The target was Rap guanine nucleotide exchange factor 1 (epac-1) from Caenorhabditis elegans, possibly a single domain of it. Its binding site was mostly helical, mixing exposed leucines with charged and polar side chains.

Target sequence: CGYSVMAGKAEKILEYVLETRIDALGDDISELDVFVEDFILTHDAFMPDNTVCNFLKSYYFRTPYRATRDSITDSCTEEVRCKRRVVQFVYVWCSLLRVNFFLNPVTNSFVEELFCHVIDDRKRLGGMEDILTRIGSIR

Starting minibinder, 105 residues: DPELWELFKLWRKARQYLGKGQPDRALDVLEEALSIDPDYANVWWEMGYVYREKGRLEKAAEHFEEAVELAPDNELYLKFLARVYEELGRKEEAEKLYRRARELG

A model of the two together, with the target as the first chain:
């Protein structure tokens, strides 16, 4: 009755976080983003952890359609950007929640799954070194 | 181990209250968690965060200070405290913390 509509809105919020707020953080996390912090601390009420993880996995594997048509380099760059956004979000998520992130079997197993995906993608995609370093530091 | 699981359940309950816009209830639950284990750093940090959102900057600083004492190697906790010190006009203290945070990252 309202849950499906809330889930759709939640996914758009998370997409906004990844594409706008996480990108703005870059490598420098000296100025934390309140919107990202609010989402991480409050999402459980409207977007369960497994729903967040499923969306992040879907986003990680996005391949921009228009870019692949015109340029392999542009396609690879945008594909890697999606992966970087996901890993950076998970890094902030884990850093804020610390032990509680790993006590939760859903988020704990997601990090292991994501790590494996990053290792596999490094075999075919250039520009993954920073992403591999970041996900490895979470473990 | 059973104590840690109980703390985790209380912490999750507080997050749910925060997501429902009920910060005072969240603080009550977090205080219950601290009564069980006052050395649980992320609970102190989370209370600091709630007080800061409520505009209670002195209270926020007090709780963030405890979180930093308990987890001095947490870059983000240092930055949260530094941000509150800036808002309180304690710029030199904030700069020290930002430097410590950069050295950890």
């Amino acid at each position: 009755c309202g849950y499906s509509v809330m889930a759709g809105k939640a996914e758009k919020i998370l997409e906004y976080v990844l594409e706008t707020r996480i990108d703005a953080l870059g490598d420098d996390i000296s100025e934390l983003d309140v919107f990202v912090e609010d989402f991480i601390l409050t999402h459980d009420a409207f977007m369960p952890d497994n729903t967040v993880c499923n969306f992040l996995k879907s986003y990680y594997f996005r391949t921009p359609y228009r870019a692949t048509r015109d340029s392999i380099t542009d396609s690879c760059t945008e594909e890697v950007r999606c992966k970087r956004r996901v890993v950076q979000f998970v890094y902030v998520w884990c850093s804020l929640l610390r032990v509680n992130f790993f006590l939760n079997p859903v988020t704990n197993s997601f990090v292991e799954e994501l790590f494996c995906h990053v290792i596999d993608d490094r075999k075919r995609l250039g520009g993954m070194e920073d992403i591999l370093t970041r996900i490895g530091s979470i473990r | 181990d059973p104590e840690l699981w109980e703390l985790f359940k209380l912490w999750r309950k507080a997050r749910q209250y925060l997501g429902k816009g009920q910060p005072d209830r969240a603080l009550d639950v977090l205080e219950e968690a601290l009564s069980i284990d006052p050395d649980y750093a992320n609970v102190w940090w989370e209370m600091g965060y709630v007080y800061r959102e409520k505009g209670r900057l002195e209270k926020a600083a007090e709780h963030f200070e405890e979180a930093v004492e308990l987890a001095p190697d947490n870059e983000l906790y240092l930055k949260f405290l530094a941000r509150v010190y800036e808002e309180l006009g304690r710029k030199e203290e904030a700069e020290k913390l930002y430097r410590r945070a950069r050295e950890l990252g």

Initially, binder helix 1 lay along target residues including D44, N100 and L103, helix 3 met D38, L41 and L96, and helix 5 reached L32, E37 and L96. All structures and outcomes were computed rather than measured, with each replacement judged from a predicted interface.

## Trial 1: position 76

Replacing L with W at position 76 was predicted to be deleterious. The leucine, in helix 5, had rested against target S95 and L96, whereas the tryptophan variant could not be placed reliably. The larger ring may not have fitted there.

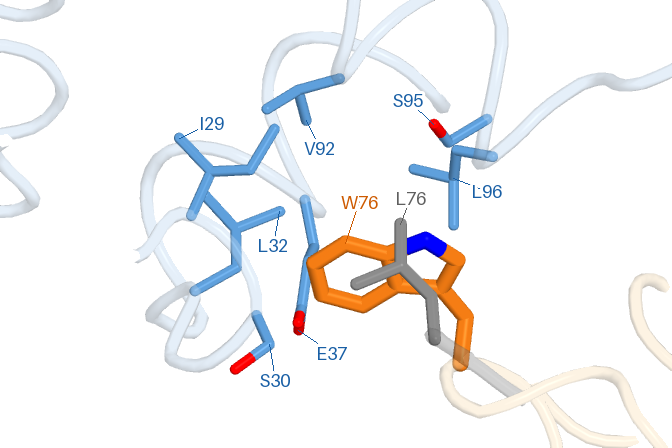
L to W at position 76, with the old side chain gray, the new one orange and target residues, including S95 and L96, blue. Only one of the repeated predictions is pictured each time, with dashes for its possible hydrogen bonds; a bond that most other predictions lack is treated as absent in the text.

## Trial 2: position 74

The calculation disfavored N to E at position 74. This loop asparagine had leaned on target R98. Although glutamate could in principle pair with arginine, no dependable binding arrangement emerged, leaving no contacts to explain the loss.

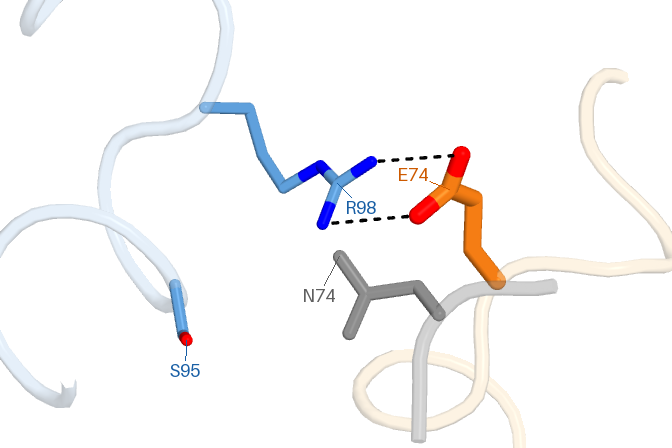
N to E at position 74, with target S95 and R98.

## Trial 3: position 74

With N to D at position 74, the modelled interface improved greatly. Simple contact with target R98 became a salt bridge. Elsewhere, binder L18 gained contact with target T42, while binder Y40 lost target V99 and N100. Aspartate has glutamate's charge but is one carbon shorter, suggesting that reach mattered along with charge. This became the best design so far.

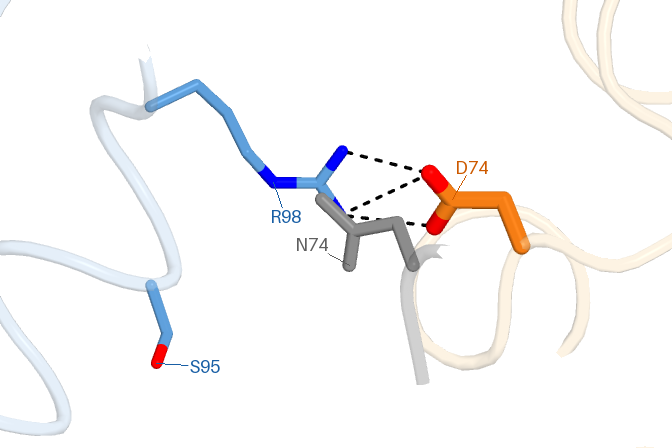
N to D at position 74, with target S95 and R98.

## Trial 4: position 4

L to W at position 4 came out far behind in the prediction. The helix 1 leucine had made hydrophobic contact with target L103, but with tryptophan the binder's placement became uncertain, perhaps through crowding.

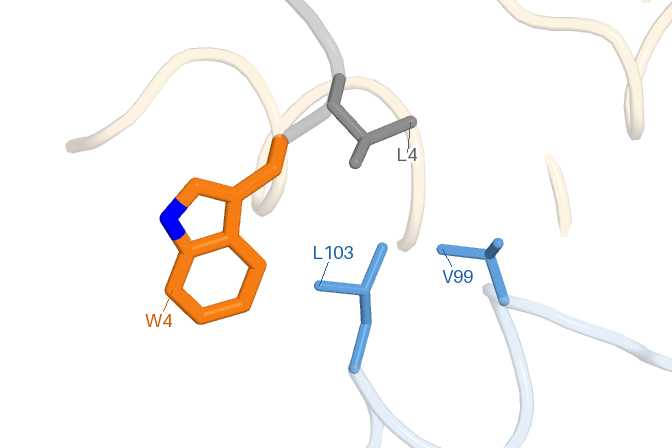
L to W at position 4, with target V99 and L103.

## Trial 5: position 42

N to Y at position 42 was predicted to be beneficial and was carried forward. The helix 3 asparagine had only grazed target R98 and N100. Tyrosine lay against target L96, L97 and R98 and hydrogen-bonded to the L96 backbone. Its ring and hydroxyl plausibly suited a patch offering both nonpolar surface and a polar backbone group.

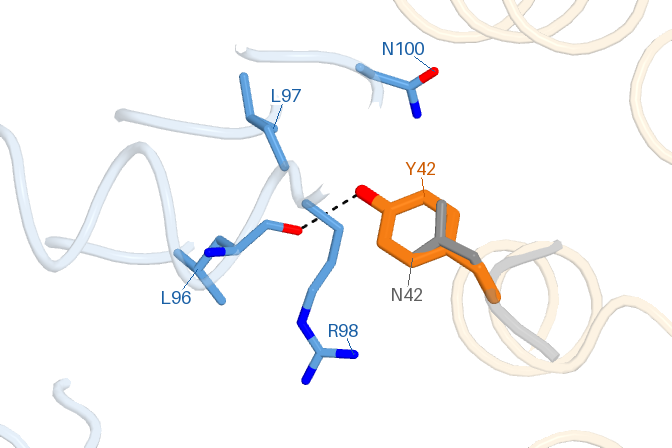
N to Y at position 42, with target L96, L97, R98 and N100.

## Trial 6: position 77

The calculation strongly disfavored Y to K at position 77. The helix 5 tyrosine had merely brushed target R98, yet the lysine variant found no convincing placement. Repulsion from that arginine or lost support within the binder might have been responsible.

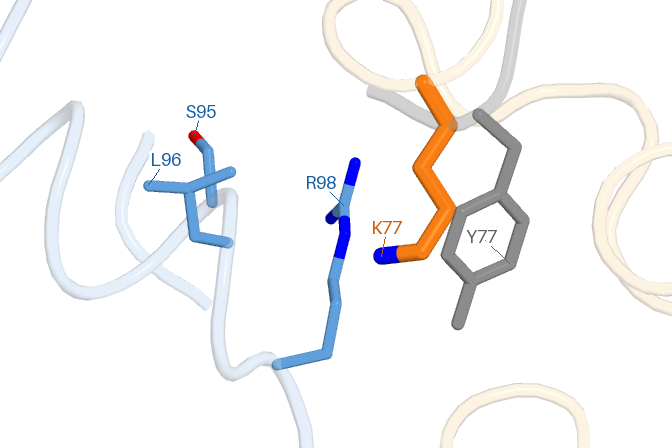
Y to K at position 77, with the old binder laid onto the new pose and target S95, L96 and R98 shown.

## Trial 7: position 74

After D to I at position 74, the modelled interface deteriorated sharply. Isoleucine could not reproduce the aspartate's salt bridge to target R98, and the binding arrangement became uncertain, consistent with that pair anchoring the loop.

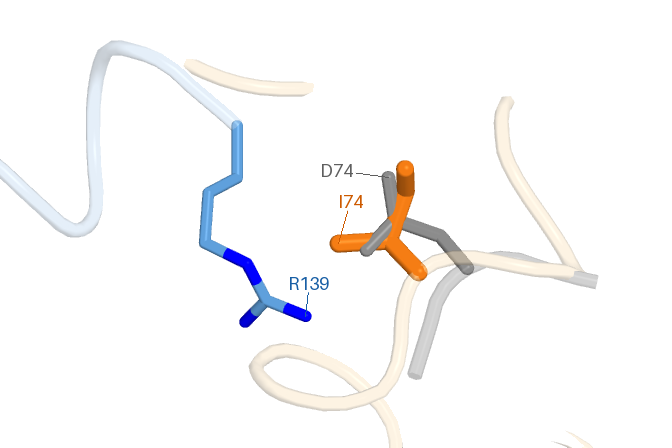
D to I at position 74, with the old binder laid onto the new pose and target R139 shown.

## Trial 8: position 15

R to N at position 15 was predicted to be highly deleterious. From helix 1, arginine had hydrogen-bonded to the target's I40 backbone and H43 and formed a salt bridge with its D49. The variant had no reliable placement, probably because short, neutral asparagine could not span that network.

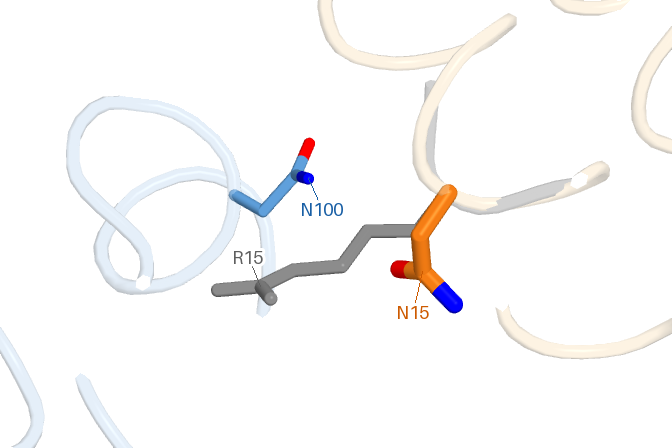
R to N at position 15, with the old binder laid onto the new pose and target N100 shown.

## Trial 9: position 53

E to K at position 53 came out ahead in the prediction and joined the best design so far. The helix 3 glutamate had held a negative charge near target D38. Lysine formed a salt bridge with that aspartate, apparently turning repulsion into attraction.

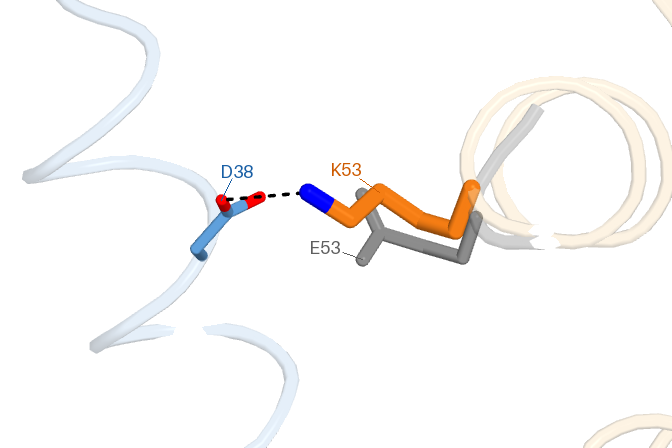
E to K at position 53, with target D38.

## Trial 10: positions 74 and 76

Together, D to R at position 74 and L to M at position 76 were strongly disfavored by the calculation. The aspartate had paired with target R98, and the leucine had touched target L96 and R98. The variant could not be positioned with confidence. Setting arginine against arginine was a likely cause, but methionine's share could not be separated.

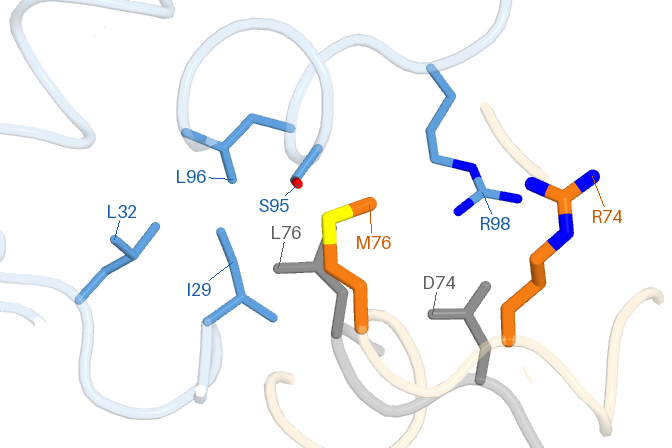
D to R at position 74 and L to M at position 76, with target residues including S95, L96 and R98.

## Trial 11: positions 46 and 74

E to M at position 46, combined with D to W at position 74, fell far behind in the prediction. In helix 3, methionine skimmed target L41, where glutamate had made no lasting contact. Tryptophan rested on target R98 without the salt bridge. That loss probably mattered, although neither replacement was tested alone and helix 1 contacts also shifted.

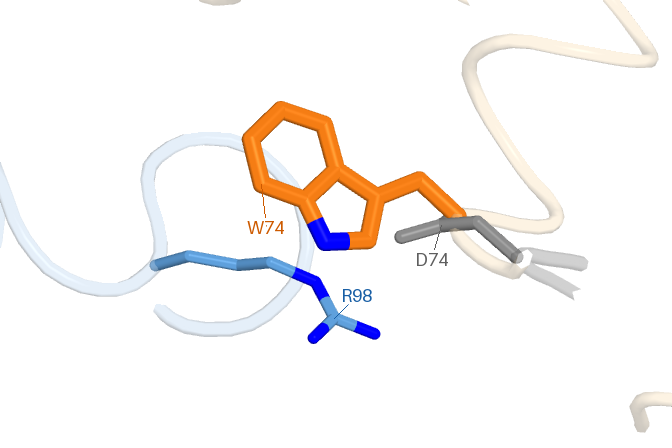
D to W at position 74, with target R98.

## Trial 12: positions 46 and 105

With E to F at position 46 and G to K at position 105, the modelled interface improved slightly, and both were kept. Unlike glutamate, phenylalanine settled against target L41, a natural hydrophobic partner. Neither residue at position 105 touched the target consistently. Binder W5 also gained contact with target L103, while binder W45 lost target L96. The contacts pointed toward phenylalanine, but its contribution was not isolated.

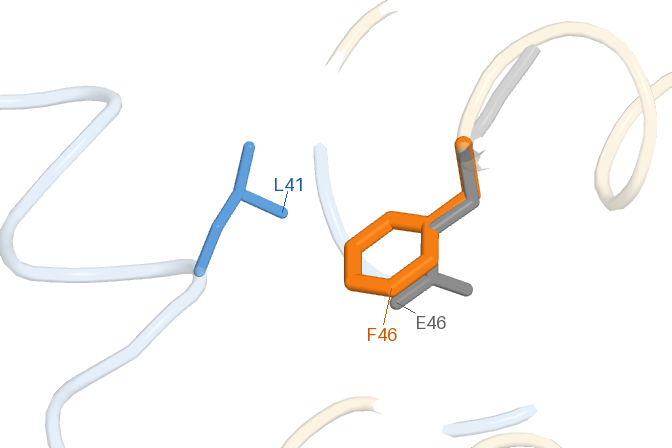
E to F at position 46, with target L41.

## Trial 13: position 19

G to T at position 19 was predicted to be deleterious. Threonine pressed against target T42 and A45, which the helix 1 glycine had scarcely reached. However, binder Q16 lost its hydrogen bonding to target D44, and binder R15 its packing against target L41. The added bulk may have nudged the helix away from more useful contacts.

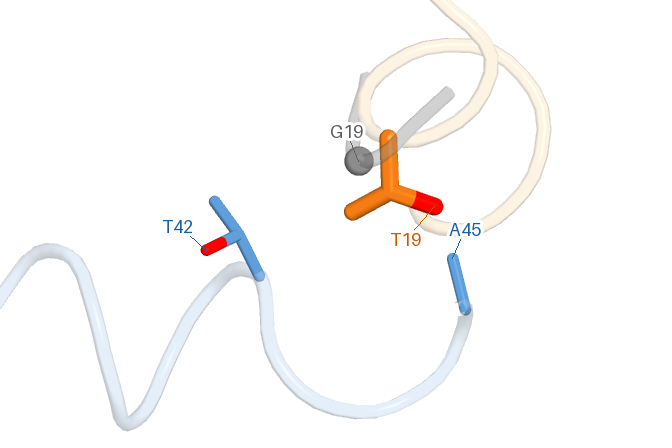
G to T at position 19, with target T42 and A45.

## Trial 14: position 11

W to V at position 11 was predicted to be roughly neutral, so tryptophan stayed. Its ring had reached from helix 1 to target L97 and N100, whereas valine met only N100. Binder R12 gained salt bridges with target D44 and D49, possibly offsetting this and other lost contacts.

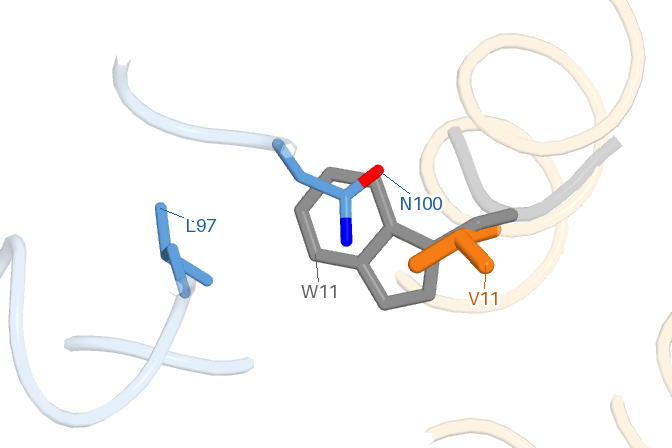
W to V at position 11, with target L97 and N100.

## Trial 15: position 49

Y to N at position 49 came out about level in the prediction and was not adopted. In helix 3, asparagine preserved tyrosine's contact with target L41 but not its hydrogen bond to target D38. That bond may have been dispensable, or balanced by new salt bridges from binder R12 to target D44 and D49.

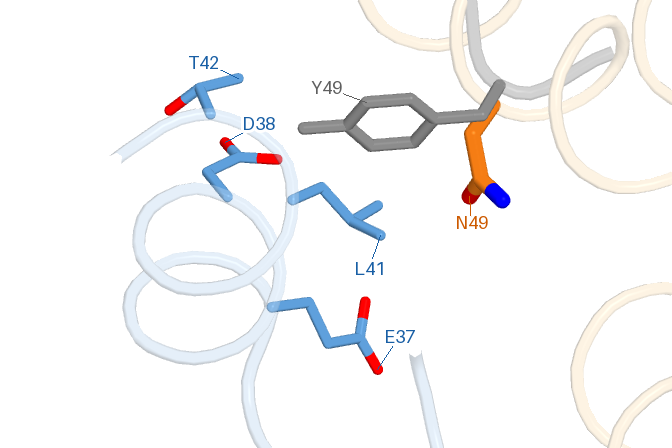
Y to N at position 49, with target E37, D38, L41 and T42.

## The overall best design

The design from trial 12 ranked highest, far ahead of the start in the prediction. It carried N to Y at position 42, E to F at position 46, E to K at position 53, N to D at position 74 and G to K at position 105.

Final sequence: DPELWELFKLWRKARQYLGKGQPDRALDVLEEALSIDPDYAYVWWFMGYVYRKKGRLEKAAEHFEEAVELAPDDELYLKFLARVYEELGRKEEAEKLYRRARELK

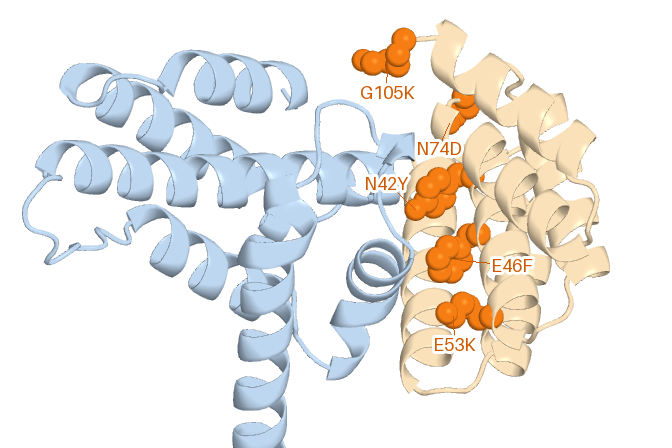
The final complex, with the target pale blue, the binder pale orange and side chains that differ from the start as orange spheres.

## What the predictions favored

The predictions favored well-placed complementary charges: a short acidic aspartate at binder position 74 for target R98, lysine at 53 for target D38, and a long arginine at 15 for the target's I40 to D44 stretch. Binder K79 and R83 also paired with target E37, though neither was varied.

On the nonpolar surfaces, they favored tyrosine at binder position 42 against target L96 and L97, and leucine over tryptophan at 4 and 76, facing target L103 and L96 respectively. Support for phenylalanine at 46 against target L41 was more tentative, and positions 11 and 49 tolerated smaller residues.

The binder changes to avoid, according to the predictions, were extra bulk at 4, 19 or 76, a short neutral residue at 15, like charges beside target D38 or R98, and giving up aspartate at 74, even for glutamate.